Researcher: The binder covers a surface formed by the target's N-terminal loop, the helix after it and a neighbouring strand. The target is a Roadblock/LAMTOR2 domain-containing protein from Verrucomicrobiota, and the design is a helical, 93-residue minibinder.

Target: MNAIPVLTIDDVATLDGVLADFLKKAEAELTVVIDRGGNVISQYGDMTVMDVTIIAALAAGSFAATRELARRIGEVEFNALYHQGNGSHIFMNSVDEETIMITVFGPRTTVGLVRFYSTGAAQQVAQLLKSLQKGNHGFNFNASDISAAPIFADTPPV

Starting binder: GEEEIKEKVNEIIIRFVNESAEEIDKAKTVKELRKVFKKRMIQAVEDKKEIAEIGKNSPMLQKYLQVFAYNVSQVIKAFVQKFKELEALEEAN

Predicted complex (target, then binder):
């Protein structure tokens, strides 16, 4: 059985830094990285008016619905979703198969600029998340570990 | 200091995840896994309280709680996967 990846406070601080750099370049107001279940991984920006946890859950649901729509019309998937409002807008894009990036922005910028910088930021986030998974899986494999799945307490130590 | 608080919080997070992973791995039946799940969710509540107490005066408290919650969600995903595996084995028999 594989180990569960651990995300430490330091790992999240590194992700927040990527988001901070992105937000500055895109001139957006808030960005949040979530998993498909709506759980928040990292966030940066102006959070004064909103419960990020609730927005993350609703955004995850919206993105899932959009993926189902793509499937029904014969697309493999849509990798982005844009909601235009009167004064605030939301751009969402895939980071990887499990992860979504959500950006809220206003009139100081445009969806074109946000999409452009979000593509690069999503690649950076994906790479960081992938490296964390590798670190957590490293020990065993040694396939020679033998038997690995269960259980060190119930087997000879090793 | 804040660095010391952060280190204690990281220790709680790491412990929670590692203990959960070990207990999930040891379960051999759906019935056992349900008991483990209940136990670990109770532990998650206790660990959240410990983090809140350690960080009660910290400006970083909400960040600490957010990171812990994410790690809890990853443990829950591991439970769901293990439930599926054990259910499949029991139905095959």
């Amino acid at each position: 059985m594989n180990a569960i990846p651990v995300l430490t406070i330091d790992d999240v601080a590194t992700l927040d830094g990527v988001l901070a750099d992105f937000l500055k370049k895109a001139e957006a107001e808030l960005t949040v990285v979530i998993d498909r279940g709506g759980n928040v991984i990292s966030q940066y920006g102006d959070m004064t008016v909103m419960d990020v946890t609730i927005i993350a859950a609703l955004a995850a649901g919206s993105f899932a619905a959009t993926r189902e729509l793509a499937r029904r019309i014969g697309e493999v998937e849509f990798n982005a979703l844009y909601h235009q409002g009167n004064g605030s807008h939301i751009f969402m894009n895939s980071v990887d198969e499990e992860t979504i990036m959500i950006t809220v922005f206003g009139p100081r910028t445009t969806v074109g600029l946000v999409r452009f910088y979000s593509t690069g930021a999503a690649q950076q986030v994906a790479q960081l998340l992938k490296s964390l998974q590798k670190g957590n899986h490293g020990f065993n494999f040694n396939a020679s570990d033998i038997s690995a799945a269960p259980i060190f307490a119930d087997t000879p130590p090793v | 200091g804040e660095e010391e608080i952060k280190e204690k919080v990281n220790e709680i997070i790491i412990r929670f995840v590692n203990e959960s992973a070990e207990e999930i791995d040891k379960a051999k039946t759906v019935k056992e896994l349900r008991k483990v799940f209940k136990k670990r969710m109770i532990q998650a509540v206790e660990d959240k309280k410990e983090i809140a107490e350690i960080g009660k005066n910290s400006p970083m408290l909400q960040k600490y709680l957010q990171v812990f919650a994410y790690n809890v969600s990853q443990v829950i995903k591991a439970f769901v996967q293990k439930f599926k595996e054990l259910e499949a084995l029991e139905e095959a028999n």

Modeller: All structures and binding effects here are inferred by computation, not observed in experiments. Binder helices 1 and 3 meet the target's hydrophobic Ile4, Val6, Leu7 and Ile9, with salt bridges to its Asp10, Asp16 and Asp35.

Researcher: The starting binder is our baseline. Its Ile14, in helix 1, grazes target Val6 and Thr8. Is I14T a good or bad idea for binding?

Modeller: Neither, really. Predicted binding holds steady, and the baseline stays. Threonine still brushes target Val6, and such marginal contact probably contributes little.

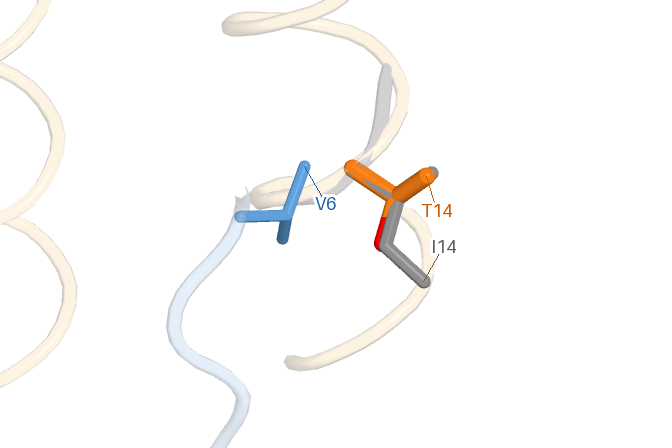
I14T near target Val6, with the old binder overlaid on the new pose, the old side chain gray, the new one orange and the target residue blue. In every panel, a dashed line is a polar contact in that particular model; a bond that most other predictions lack is treated as absent in the text.

Researcher: Binder Asp25, in helix 1, just reaches target Met1. Evaluate D25G: better binder, worse or equivalent?

Modeller: Equivalent in the prediction, so aspartate stays. Glycine has no stable contact with the target, but there is apparently little to lose.

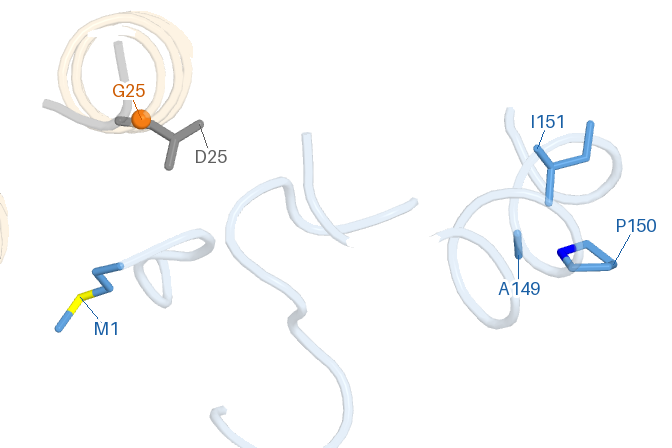
D25G with target Met1, Ala149, Pro150 and Ile151.

Researcher: Binder Asn10, in helix 1, rests against target Ile9 and hydrogen-bonds to its backbone and to target Asp10. Binder Lys28, in a loop, has no regular target partner. Sort N10L with K28R: stronger, weaker or no change?

Modeller: Weaker, as modelled, so neither is kept. The leucine lies against target Thr8 without those hydrogen bonds, and the arginine stays unengaged. Helix 1 loses some packing on target Ile9 and Asp10, while helix 3 gains some on target Phe139 and Phe141. The missing bonds are the likely cause, though the substitutions aren't separated.

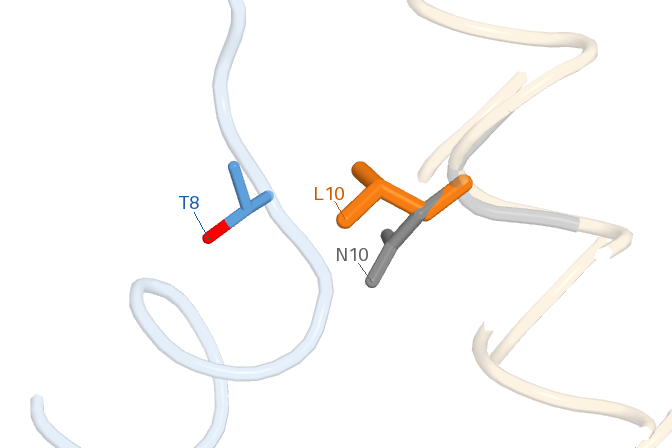
N10L beside target Thr8, with the old binder overlaid on the new pose.

Researcher: Binder Val67, in helix 3, sits against target Ile9 and Val12. V67E: keep or toss?

Modeller: Toss; predicted binding worsens sharply. This candidate can't be placed reliably on the target, so its contacts are unknown. Pushing a charge into a hydrophobic patch probably strips away its water and offers nothing in return.

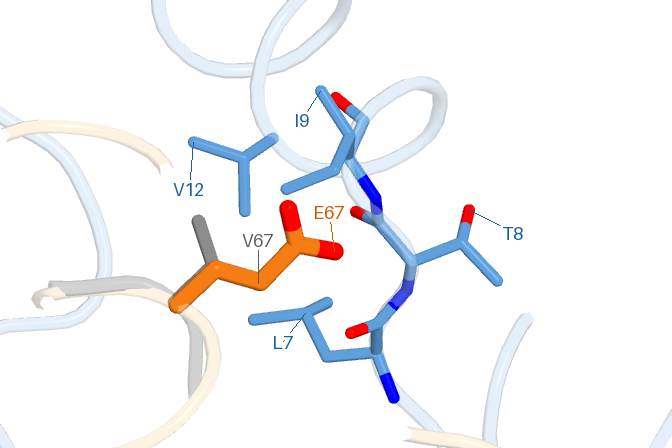
V67E overlaid on the earlier pose, with target Leu7, Thr8, Ile9 and Val12.

Researcher: Binder Gln66, in helix 3, contacts target Val40 and hydrogen-bonds to target Gln43 and the backbone of target Ile41. Binder Asn10 bonds to target Ile9 and Asp10. Tag N10R with Q66Y: better, worse or tie?

Modeller: Worse, by a large predicted margin, and both are dropped. No trustworthy pose emerges. Bulkier residues may disrupt the amides' hydrogen bonds, but neither substitution can be blamed individually.

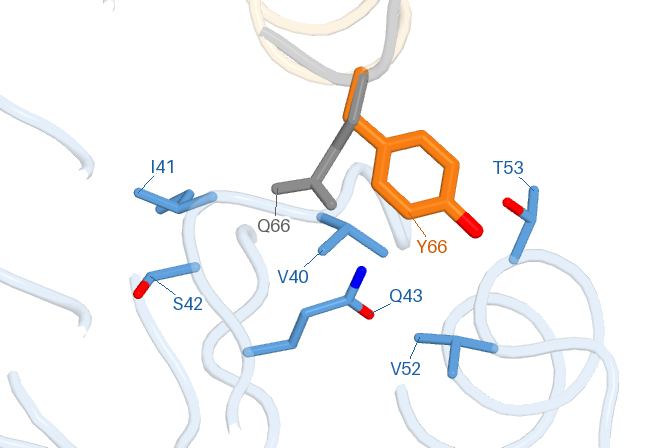
Q66Y overlaid on the earlier pose, near target Val40, Ile41, Gln43 and Thr53.

Researcher: Binder Ser73, in helix 3, nestles against target Asn39. Does S73E make the binder stick better?

Modeller: No, computed binding is worse, so serine stays. Glutamate only skims target Asn39 and Ile146, and binder Gln66 loses its bond to target Gln43. A long, charged side chain may fit this spot poorly.

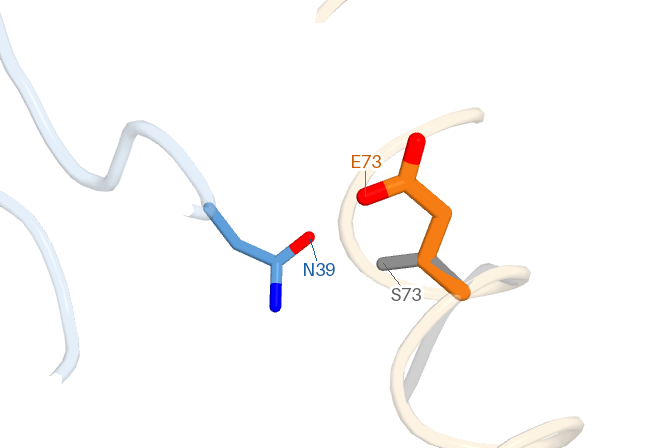
S73E beside target Asn39, with the old binder overlaid on the new pose.

Researcher: Binder Ala69, in helix 3, makes no lasting target contact. A69K: good idea or bad?

Modeller: Good idea; predicted affinity rises, and this candidate becomes the baseline. Lysine lightly touches target Thr53, and binder Gln66 now also leans against target Gln43. It may help settle the helix against the strand, though these small changes don't fully explain the gain.

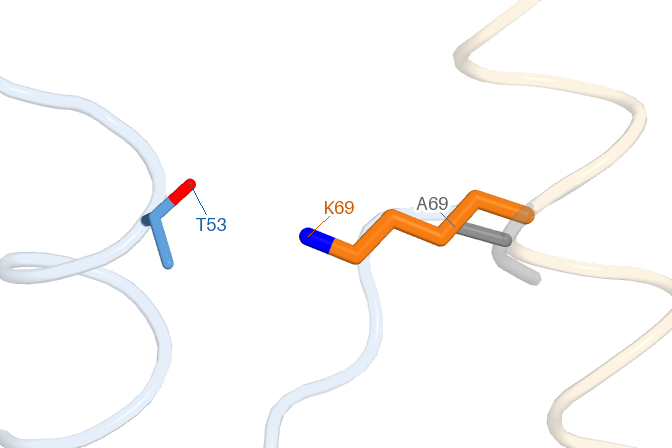
A69K near target Thr53.

Researcher: Binder Asp25 now grazes target Met1 and Asn2. Is D25N better, worse or equivalent?

Modeller: Equivalent, as computed, and it isn't adopted. Asparagine hydrogen-bonds to the backbone of both residues, and binder Ala78 gains contact with target Met1. Bonds to a presumably mobile chain end may barely repay the cost of holding it still.

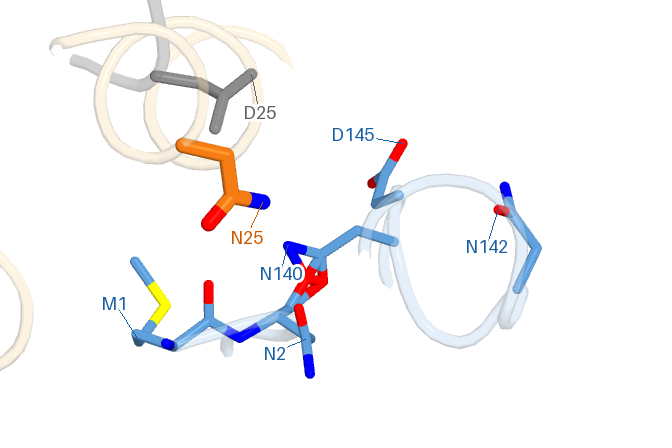
D25N with target Met1, Asn2, Asn140, Asn142 and Asp145.

Researcher: Neither binder Lys49, in helix 2, nor binder Phe83, in helix 3, consistently touches the target. Which bin for K49A with F83Y: stronger, weaker or no change?

Modeller: Stronger, by prediction, and both join the baseline. The tyrosine rests on target Ile151, and binder Ile76 meets target Ile146, while the alanine remains unengaged. Contact with the target's C-terminal region may help, but the credit belongs to the pair.

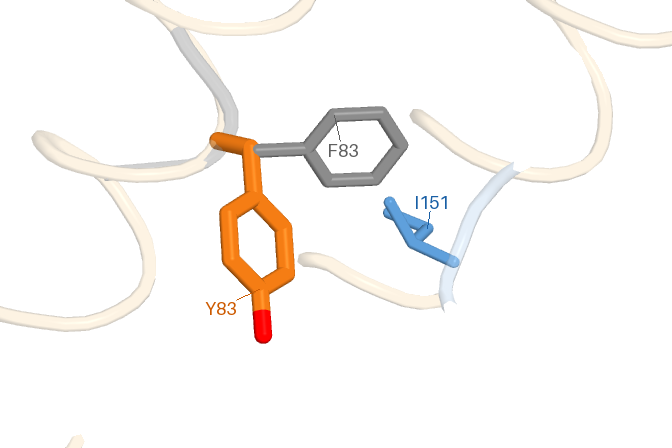
F83Y beside target Ile151, with the old binder overlaid on the new pose.

Researcher: Binder Ile13, in helix 1, presses against target Ile9. Keep or toss I13L?

Modeller: Either; modelled binding is about the same, so isoleucine stays. Leucine retains target Ile9 and adds target Thr8, suggesting that either hydrophobic shape serves.

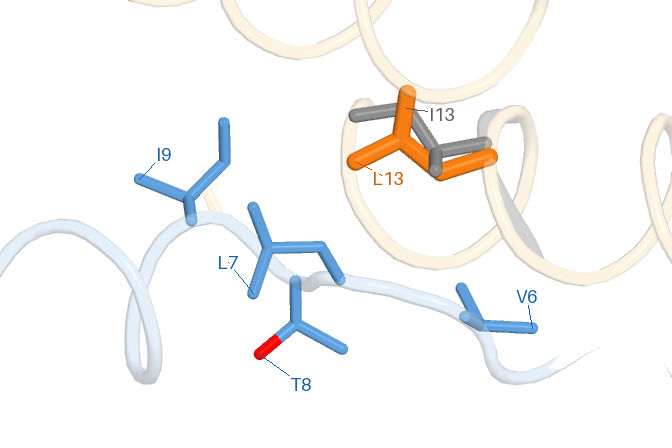
I13L with target Val6, Leu7, Thr8 and Ile9.

Researcher: Binder Ala78, in helix 3, contacts target Ile4. Which tag for A78S: better, worse or tie?

Modeller: A predicted tie, leaving the baseline unchanged. Serine holds the same contact, probably because it is also small, although binder Lys77 loses its packing against target Phe141.

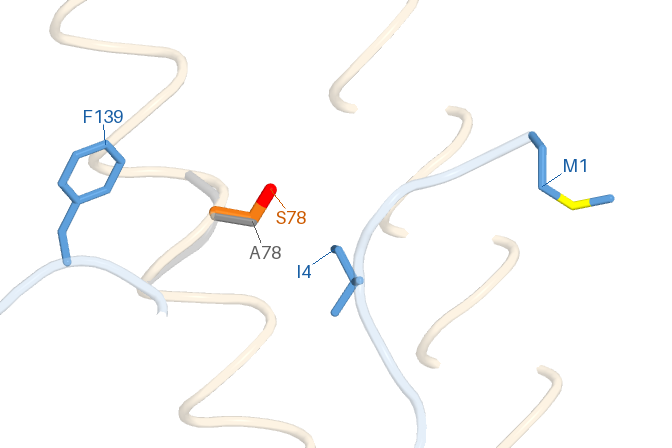
A78S with target Met1, Ile4 and Phe139.

Researcher: Binder Gln81, in helix 3, brushes target Phe141. Does Q81A improve binding?

Modeller: No, binding is expected to stay roughly where it is, and glutamine remains. Alanine settles against target Phe139, so the long polar side chain seems dispensable.

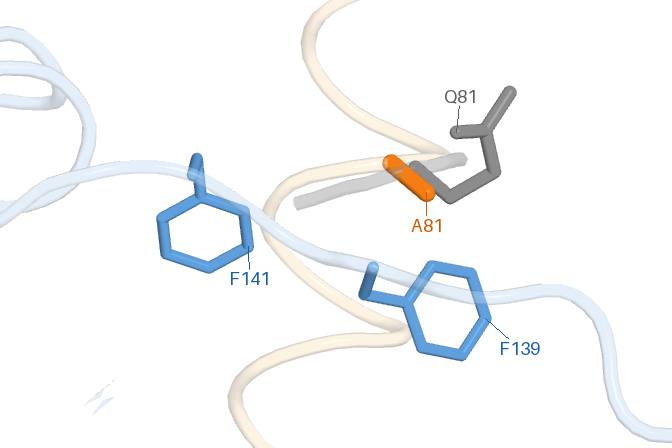
Q81A with target Phe139 and Phe141.

Researcher: Binder Gln66 currently lies against target Val40 and Gln43, hydrogen-bonding to the latter. Is Q66E a good or bad idea?

Modeller: Bad idea; predicted binding drops, so glutamine stays. Glutamate keeps the hydrogen bond but loses the packing. Since the shapes are similar, the charge is probably what suits this strand poorly.

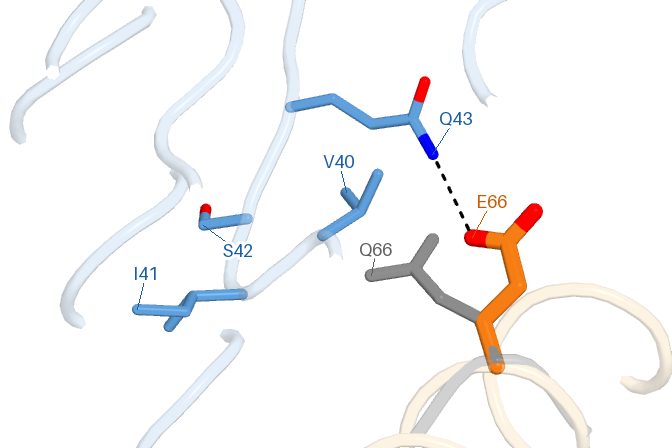
Q66E with target Val40, Ile41, Ser42 and Gln43.

Researcher: Binder Asn71, in helix 3, touches target Leu7 and hydrogen-bonds to its backbone. Evaluate N71I: better, worse or equivalent?

Modeller: A far worse binder in the prediction, and it is discarded. Isoleucine contacts target Val6 and Leu7, but its side chain cannot hydrogen-bond. Other contacts shift: binder Val75 gains target Ile4 as binder Ala21 loses it, and binder Gln66 bonds to the backbone of target Val40 instead of to target Gln43. Added packing apparently cannot make up for leaving a backbone polar group without its partner.

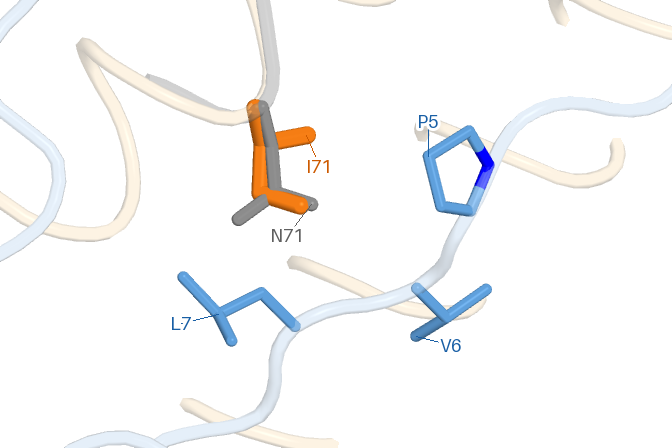
N71I with target Pro5, Val6 and Leu7.

Researcher: Binder Ile76, in helix 3, rests on target Ile146. Sort I76K: stronger, weaker or no change?

Modeller: Stronger, as modelled, making this candidate the baseline. Lysine has no persistent target partner, so the contacts don't explain the gain.

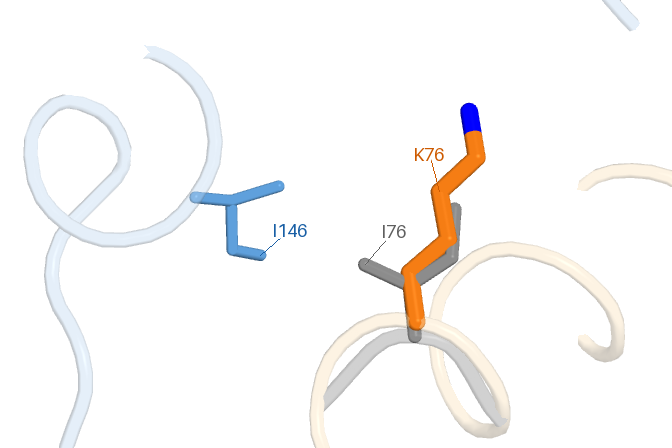
I76K with target Ile146.

Researcher: In binder helix 1, Ile24 skims target Ile4, and Asp25 now sits against target Met1. I24Q with D25L: keep or toss?

Modeller: Either; predicted binding is essentially unaffected, so the baseline stands. The glutamine makes no stable contact, the leucine grazes target Met1, and binder Val75 picks up target Ile4. This end of the helix seems tolerant of substitution.

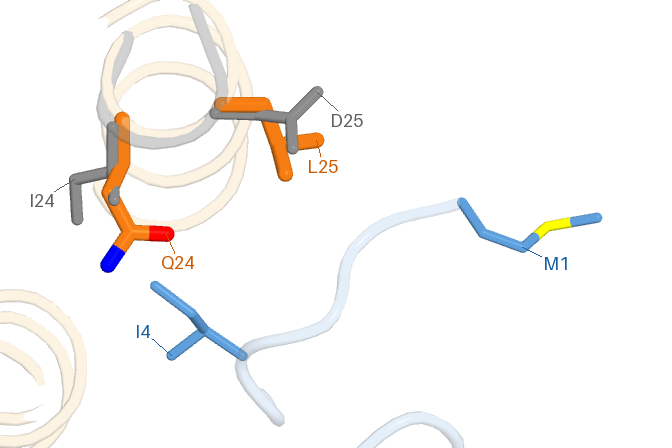
I24Q and D25L with target Met1 and Ile4.

Researcher: Which design is best overall?

Modeller: The one carrying K49A, A69K, I76K and F83Y: GEEEIKEKVNEIIIRFVNESAEEIDKAKTVKELRKVFKKRMIQAVEDKAEIAEIGKNSPMLQKYLQVFKYNVSQVKKAFVQKYKELEALEEAN

It is predicted to bind far better than the start, with a confidently modelled interface. That interface now extends over the target's C-terminal region, from Phe139 to Val158.

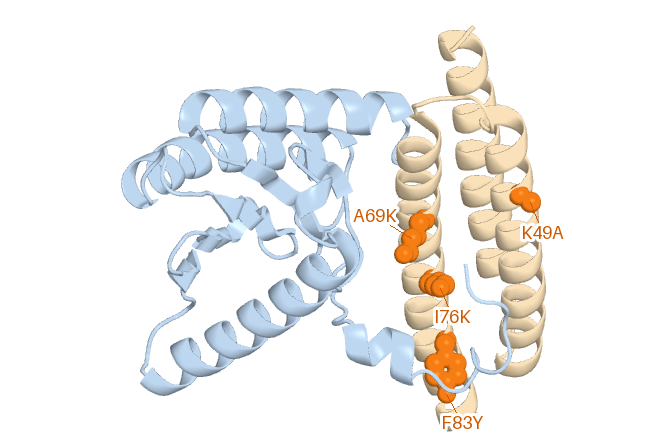
The final complex, with the target pale blue, the binder pale orange and side chains that differ from the start as orange spheres.

Researcher: What does this target want from a binder?

Modeller: The predictions favor hydrophobic cover for target Ile9 and Val12, with binder Val67 meeting both and binder Val9, Ile13 and Tyr64 around the former. They favor neutral amides where the target offers backbone hydrogen bonds: binder Asn71, Gln66 and probably Asn10, which is only changed alongside another residue. Small binder Ser73 suits target Asn39, while binder Lys6, Lys63 and Lys77 pair with the target's aspartates.

The target's C-terminal region lies against largely nonpolar binder residues, including Phe37, Met41, Phe79 and Val80. The predictions also favor lysine at binder positions 69 and 76, and Tyr83 together with Ala49, while binder positions 13, 14, 24, 25, 78 and 81 tolerate the substitutions tried. They argue against glutamate at binder positions 66, 67 and 73, and against trading a backbone-bonding amide for hydrophobic bulk.